# Mutating a minibinder against a Rhizobium acetyltransferase

A tryptophan in a helix near the target's C-terminus marks this site, with acidic side chains and glycine-rich loops nearby. The target is a GNAT family N-acetyltransferase, or possibly one domain of it, from an unclassified Rhizobium. The binder has 69 residues and three helices. Every structure and verdict here is computed, and none is a laboratory measurement.

Target: MWSRLGDLRRANAADIEEIMDIERQPDYDRLVGRWTRIEHERNLARPGYVYLVHDDAEGRPVAFFALSGLGNHDGDAMMNRMILRHPGRGLGSRLLPRVMRLVFEGFGARKFWLRVAPYNERAIRLYRHCGFQDEKLLPKAGRRPDGEQIDLLLMSIDWEAWDEQENAATS

Starting binder: SAASEEREQLVLDRFKELIKAAEEGASEEEFQKARAEYRSALREFYKNDGGSFSKELRVKLIKLAFNIN

Folding the sequences together gives this model.
């Protein structure tokens, strides 16, 4: 199944430095936290945690996804990061459906969750386009690099909704 | 129940065939067939059982997906 991910591959420790560079670019100063190398290493060692990357033509990572909760008993999976070196170029629209196939088909997840800053309008439009629905606002659930706490929007899609979308897209 | 165990066993069997097709270089046609059969088994499970997979099934699926012994 890993060989059928298309343009996505599993990341390893050698990719951490480039992933950290993407996290630290100015586009994300107000949108995502900055994990340390040690935090990335811990994530890569956790059961049910998966890093996926997309490489450019030169073999350098330009997209990164962090997924957790894969294979847990309640079937809930979480996207903890989706970051792109060049946002706004359609790459998220192309890659996120492939990530969703891995989650729902590869791991049989019942539900796929994410949290997003409510002012991240570009990401929210993408998630809605991929079938994610707003669940609720989580007060003070996030923290910007400057230490300010922010609310996060919880969004999700379940297996049945994903399956219906897949059937419609192939007919 | 026996029916639930049969549906879980079918999910596992179809997943093994999907993994085999992906790893052994099956034709695109064979891979898409294995994929469709696995999705059908998942659909039947969620339709009839309503809940999460048993812990035993999830452990087996994870081991197969990550190629862990």
């Amino acid at each position: 199944m890993w060989s059928r991910l298309g343009d996505l591959r599993r990341a390893n420790a050698a990719d951490i430095e480039e992933i950290m560079d993407i996290e630290r670019q100015p586009d994300y100063d107000r949108l995502v936290g900055r994990w340390t190398r040690i935090e990335h290493e811990r994530n890569l060692a956790r059961p049910g945690y998966v890093y996926l990357v997309h490489d450019d033509a030169e073999g350098r990572p330009v997209a990164f996804f962090a997924l957790s909760g894969l294979g847990n008993h309640d079937g809930d999976a979480m996207m903890n990061r989706m970051i792109l070196r060049h946002p706004g170029r359609g790459l998220g629209s192309r890659l996120l459906p492939r990530v969703m196939r891995l989650v729902f088909e590869g791991f049989g997840a019942r539900k796929f969750w994410l949290r997003v800053a409510p002012y991240n309008e570009r990401a929210i439009r993408l998630y809605r386009h991929c079938g994610f629905q707003d669940e609720k606002l989580l007060p003070k659930a996030g923290r910007r690099p400057d230490g300010e706490q922010i609310d996060l929007l919880l969004m999700s899609i379940d297996w049945e909704a994903w399956d219906e979308q897949e059937n419609a897209a192939t007919s | 129940s026996a029916a639930s165990e049969e549906r879980e066993q079918l999910v596992l069997d179809r997943f093994k065939e999907l993994i085999k097709a992906a790893e052994e270089g099956a034709s695109e046609e064979e891979f898409q067939k294995a994929r469709a059969e696995y999705r059908s088994a998942l659909r039947e499970f969620y339709k009839n059982d309503g809940g999460s997979f048993s812990k035993e099934l999830r452990v087996k699926l994870i081991k197969l997906a990550f190629n862990i012994n």

Each design mutates the reference, meaning the best binder so far, beginning with the starting sequence.

## E28R + R35Y

Is the E28R + R35Y variant expected to bind more tightly than the reference?

Prediction: No, binding is weaker. In the reference's second helix, E28 forms a salt bridge with target R4, and R35 pairs with target E105 and E166. The mutations reverse one charge and remove the other, a plausible cost. The variant cannot be placed reliably, so its contacts are unknown.

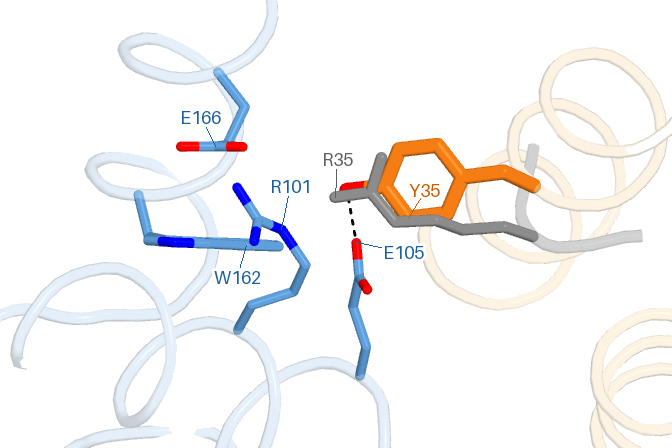
R35Y beside target R101, E105, W162 and E166, with the old side chain gray, the new one orange and target residues blue. These views use one predicted model apiece and draw its polar contacts as dashes; the text counts only contacts that most of the models share.

## F31E

What verdict would you expect for F31E?

Prediction: Neutral; binding is about flat. F31, in the second helix, rests against target R4, and glutamate makes a salt bridge there instead. Binder E28 loses its own bridge to R4, so one pairing may simply replace another.

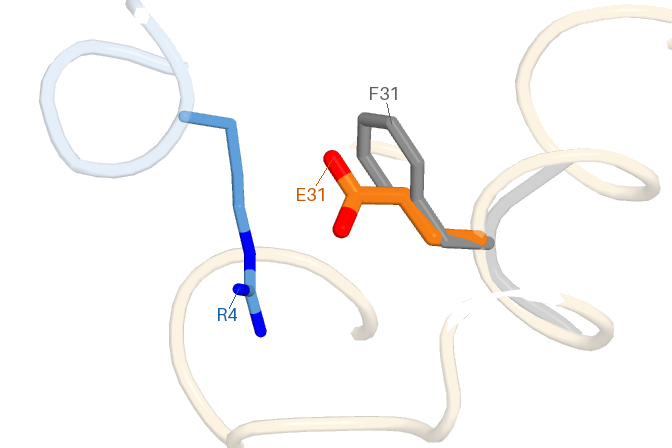
F31E with target R4.

## Y46W

Would the modelled binder bind better or worse after Y46W?

Prediction: Neither; it should be similar. Y46, late in the second helix, lies against target R110 and W159 and hydrogen-bonds to the backbone of target G108. Tryptophan keeps the packing and loses the bond, at no evident cost in this background.

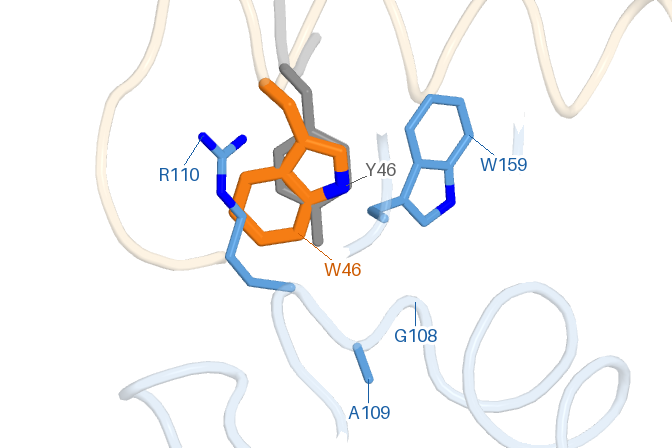
Y46W with target G108, A109, R110 and W159.

## F15Y

Does F15Y reduce the predicted affinity?

Prediction: No, it raises it. F15, in the first helix, touches target M1 and G106. Tyrosine stays against G106 and hydrogen-bonds to its backbone, while binder L18 takes up contact with M1. The added hydroxyl probably helps by reaching backbone that glycine leaves accessible. This design becomes the reference.

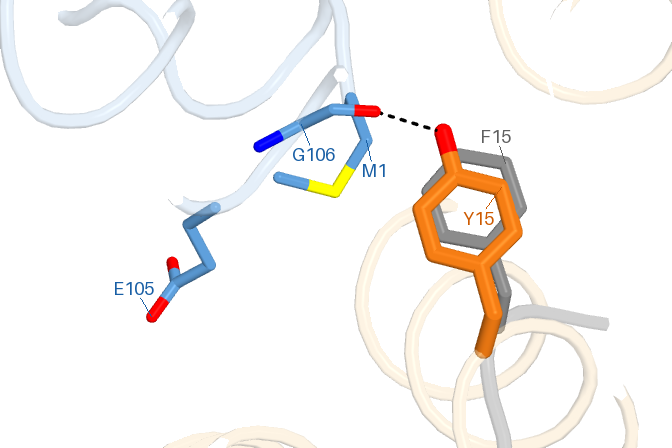
F15Y with target M1, E105 and G106.

## E28D + R39H

With E28D + R39H, would you expect a stronger or weaker binder?

Prediction: Weaker. Binder E28 pairs with target R4. R39, midway along the second helix, lies against target W159, W162 and E166, forms a salt bridge with D163 and hydrogen-bonds to N167. Both replacements are shorter, and histidine is mostly uncharged, so these partners may be lost. No dependable pose emerges to check this.

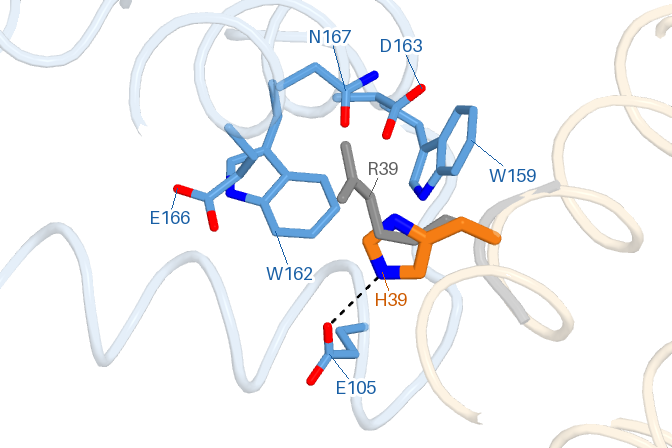
R39H with target E105, W159, W162, D163, E166 and N167.

## R35H + I62L

Rate R35H + I62L as positive, negative or null for predicted affinity.

Prediction: Negative, most likely. Histidine hydrogen-bonds to target R101 and E105, but gives up arginine's salt bridges to E105 and E166. In the third helix, leucine keeps isoleucine's contact with target F107 and loses G71. Either change could be responsible.

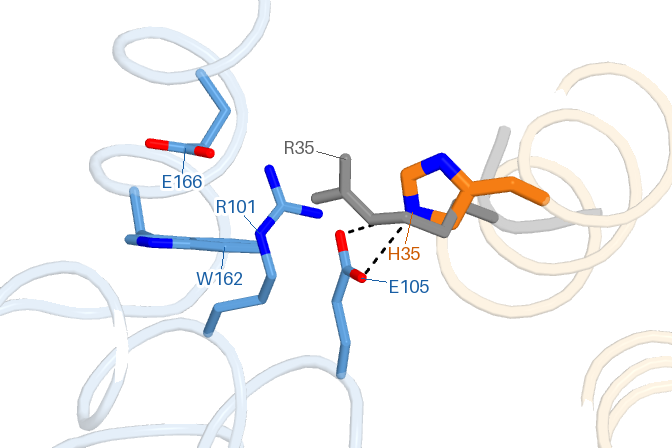
R35H with target R101, E105, W162 and E166.

## Y46D + R58T

Is the Y46D + R58T variant expected to bind more tightly than the reference?

Prediction: No, binding is far weaker. Aspartate removes the ring lying against target R110 and W159. Threonine shortens R58, a third-helix residue that grazes target G71, N72 and H73. Both plausibly reduce surface coverage, but the variant's placement is too uncertain to tell.

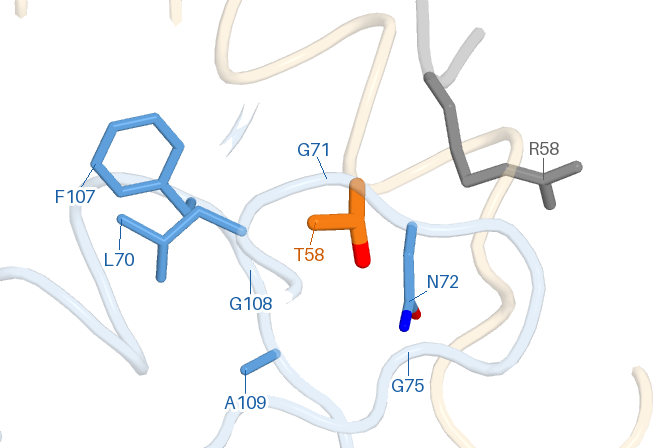
R58T, with the variant laid onto the earlier pose, near target L70, G71, N72, G75 and F107 to A109.

## L64I

What verdict would you expect for L64I?

Prediction: Favourable; binding goes up. Neither side chain at this third-helix position holds a lasting contact with the target. Elsewhere, binder E23 gains hydrogen bonds to target W2 and S3, while binder Y38 and Y46 lose theirs to the target backbone. The contacts do not clearly explain the gain. L64I joins the reference.

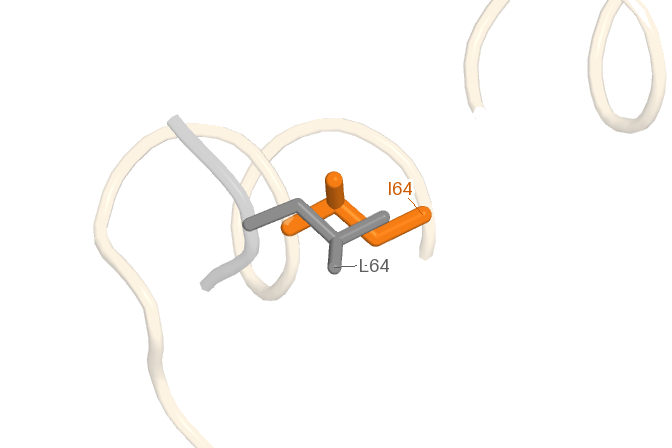
L64I, with no target residue close enough to draw.

## L18V + I62V

Would the modelled binder bind better or worse after L18V + I62V?

Prediction: Better. Position 18, in the first helix, goes from brushing target E105 to brushing M1, and position 62 stays against target G71. The backbones of binder A21 and G51 gain hydrogen bonds to target R4 and R110, respectively. Smaller side chains may let the binder settle differently, though neither mutation is tested alone. Both enter the reference.

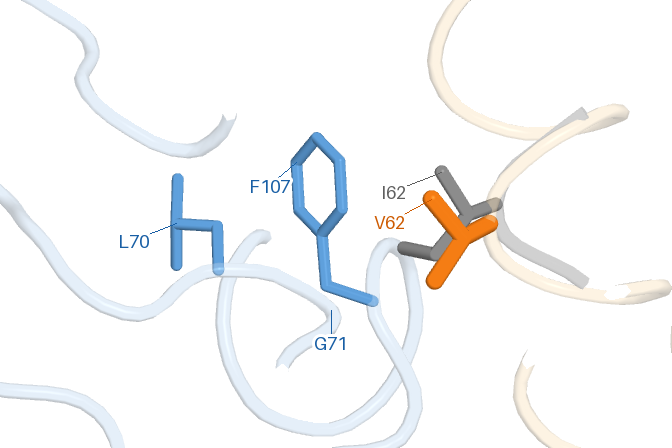
I62V with target L70, G71 and F107.

## F66L

Does F66L reduce the predicted affinity?

Prediction: Yes, it reduces it. F66, in the third helix, covers target W2, G48, V50 and F107. Leucine keeps V50 and F107 and adds R10, but loses W2 and G48. This largely hydrophobic patch seems to suit the broader aromatic ring.

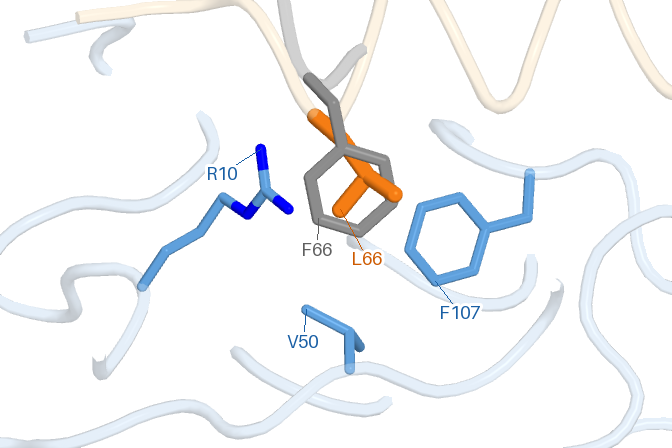
F66L, with the old binder laid onto the new pose, near target R10, V50 and F107.

## A22M + V62I

With A22M + V62I, would you expect a stronger or weaker binder?

Prediction: Much weaker. A22, in the first helix, touches target M1, and its backbone bonds to target S3. Methionine contacts target R4 instead, and neighbouring hydrogen bonds to the target's N-terminus disappear. Isoleucine at 62 adds contact with target F107. Crowding at 22 is a plausible cause, but it is not isolated.

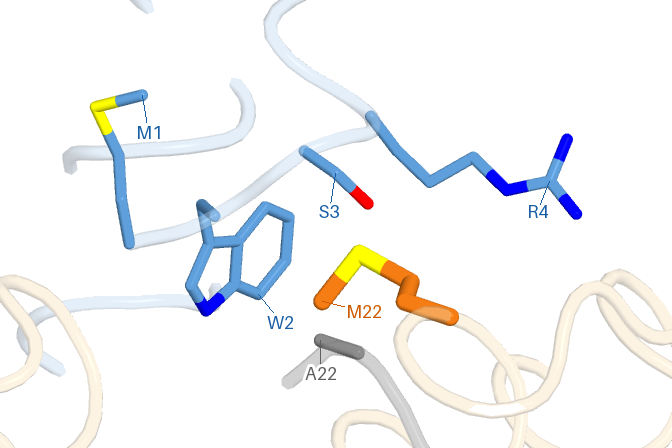
A22M with target M1, W2, S3 and R4.

## F31Y + R58K

Rate F31Y + R58K as positive, negative or null for predicted affinity.

Prediction: Negative, most likely. Tyrosine keeps phenylalanine's contact with target R4 but loses M1. Lysine preserves arginine's hydrogen bonds to the backbone of target F107 and G108 but misses N72's, perhaps because its amine spans less than a guanidinium group. The two effects cannot be separated.

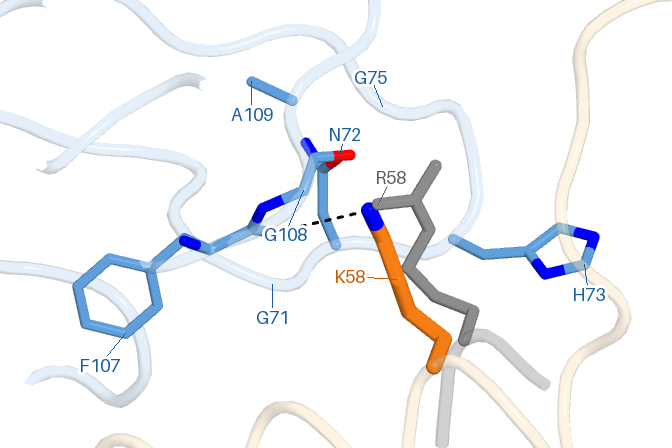
R58K with target G71, N72, H73, G75 and F107 to A109.

## Y38H

Is the Y38H variant expected to bind more tightly than the reference?

Prediction: No, binding is weaker. Both rings sit against target E105 from the second helix, but with histidine the binder shifts and its Y15 loses the bond to target G106. The larger ring may help hold the binder's orientation.

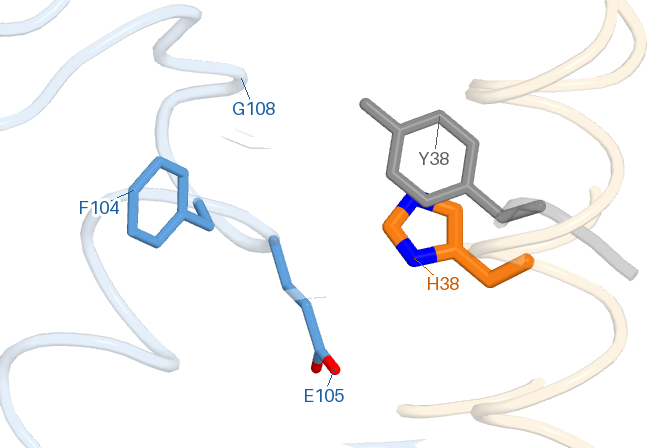
Y38H with target F104, E105 and G108.

## F31V

What verdict would you expect for F31V?

Prediction: Unfavourable; binding goes down. Phenylalanine reaches target M1 and R4, whereas valine makes no sustained contact. The binder moves, again losing the bond from its Y15 to target G106. Since glutamate was tolerated earlier, reach may matter more here than aromaticity.

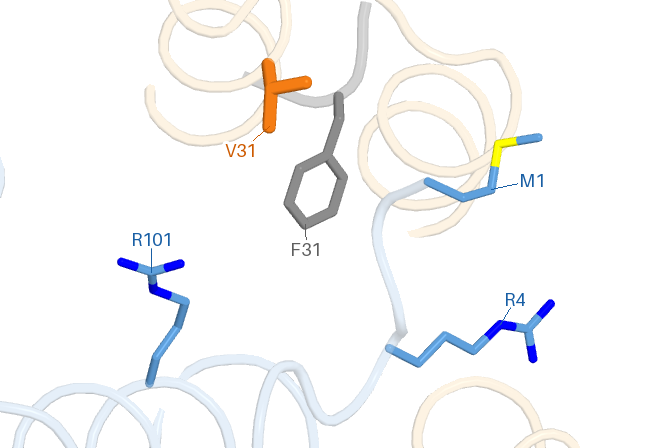
F31V with target M1, R4 and R101.

## Y46W

Would the current reference be expected to bind better or worse after Y46W?

Prediction: Much worse, apparently. Tryptophan still meets target R110 and W159, as tyrosine does, so local contacts do not explain the drop. Farther away, binder residues 21 to 23 lose hydrogen bonds to the target's N-terminus. The same mutation was neutral in the starting binder, so its effect appears to depend on background.

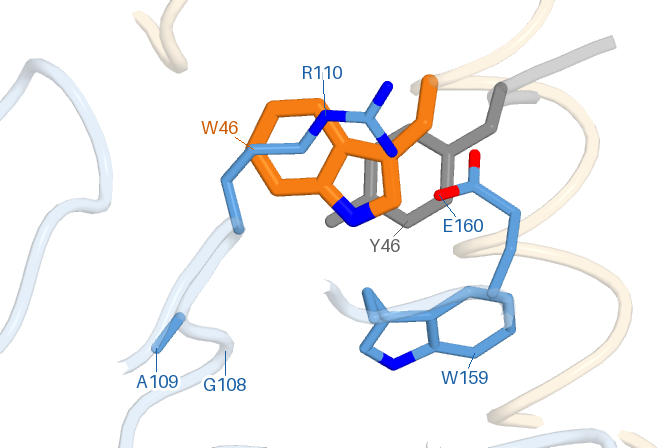
Y46W with target G108, A109, R110, W159 and E160.

## Y38G + A65V

Does Y38G + A65V reduce the predicted affinity?

Prediction: Yes, sharply. Glycine removes the ring against target E105 and may loosen the second helix. In the third helix, A65 touches target F107 and its backbone bonds to target W2, whereas valine contacts target G106 instead. The pose shifts, and binder Y15 leaves G106. Lost packing and added bulk could both contribute.

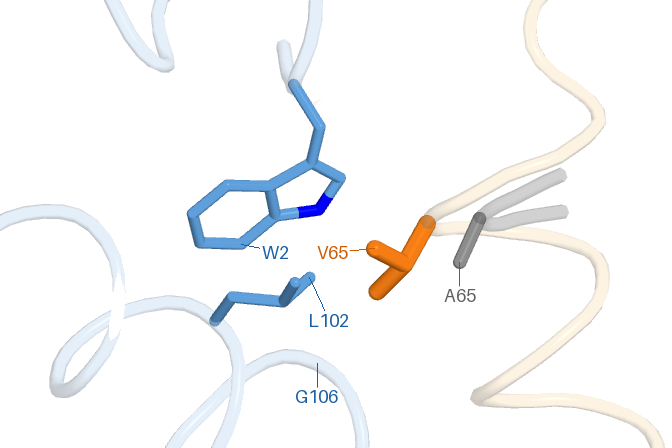
A65V, with the old binder laid onto the new pose, near target W2, L102 and G106.

## R39F

With R39F, would you expect a stronger or weaker binder?

Prediction: Much weaker, with no trustworthy pose. Phenylalanine might suit target W159 and W162, but it cannot reproduce arginine's salt bridge to D163 or hydrogen bond to N167. This position seems to need both length and a charged tip, consistent with the earlier design containing R39H.

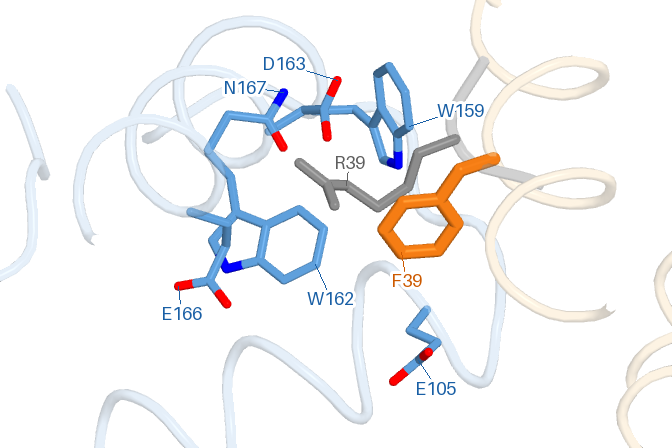
R39F with target E105, W159, W162, D163, E166 and N167.

## F53L + V62I

Rate F53L + V62I as positive, negative or null for predicted affinity.

Prediction: Strongly positive, most likely. In the loop before the third helix, F53 only skims target G108, while leucine rests against it. Position 62 trades target G71 for L70 and F107. Binder S52 and Y38 gain hydrogen bonds to the backbone of target D74 and E105, respectively.

A snugger hydrophobic fit may explain the gain, but neither mutation earns the credit alone. Binder residues 21 to 23 lose N-terminal hydrogen bonds here too, so that loss is a poor guide to the outcome. This design becomes the reference.

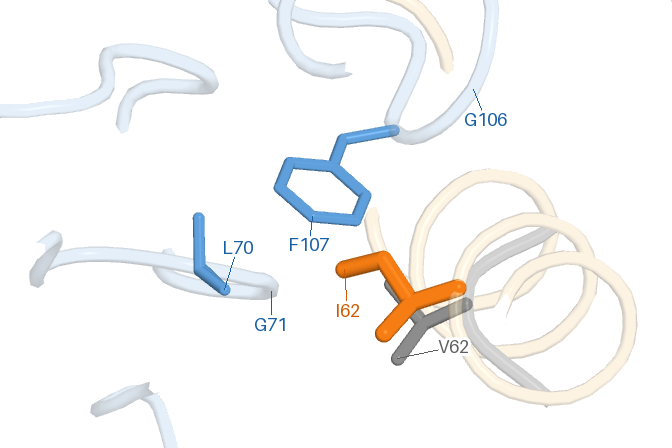
V62I, with the old binder laid onto the new pose, near target L70, G71, G106 and F107.

## What this target wants from a binder

The best design carries F15Y + L18V + F53L + L64I, with position 62 back at isoleucine. It is predicted to bind far better than the starting binder, through a confidently modelled interface.

Final binder: SAASEEREQLVLDRYKEVIKAAEEGASEEEFQKARAEYRSALREFYKNDGGSLSKELRVKLIKIAFNIN

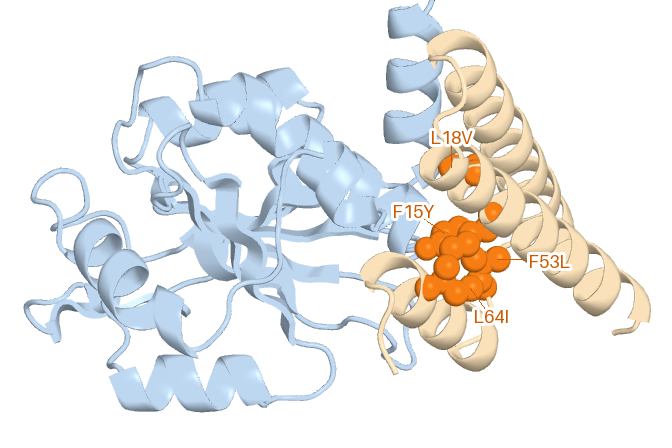
The final complex, with the target pale blue, the binder pale orange and side chains that differ from the start as orange spheres.

The predictions favor long, positive side chains facing the target's acidic patch: binder R35 at E105 and E166, and binder R39 and R43 at D163. The support is clearest for R39, and R43 is untested. Binder R58 reaches the backbone of target N72.

They also favor specific aromatic residues: binder Y15 bonding to target G106, Y38 against target E105, Y46 against target R110 and W159, and F66 over target V50 and F107. Position 31 seems to need enough reach to meet the target's N-terminal segment.

Near target L70, F107 and G108, the preferred combination is the aliphatic pair of binder L53 and I62. Binder A22 and A65 are best left small, although that evidence comes only from paired mutations.

The predictions argue against removing the arginines' charge, shrinking the rings at 38 and 66, placing valine at 31, or assuming that tryptophan at 46 stays harmless as the rest of the binder changes.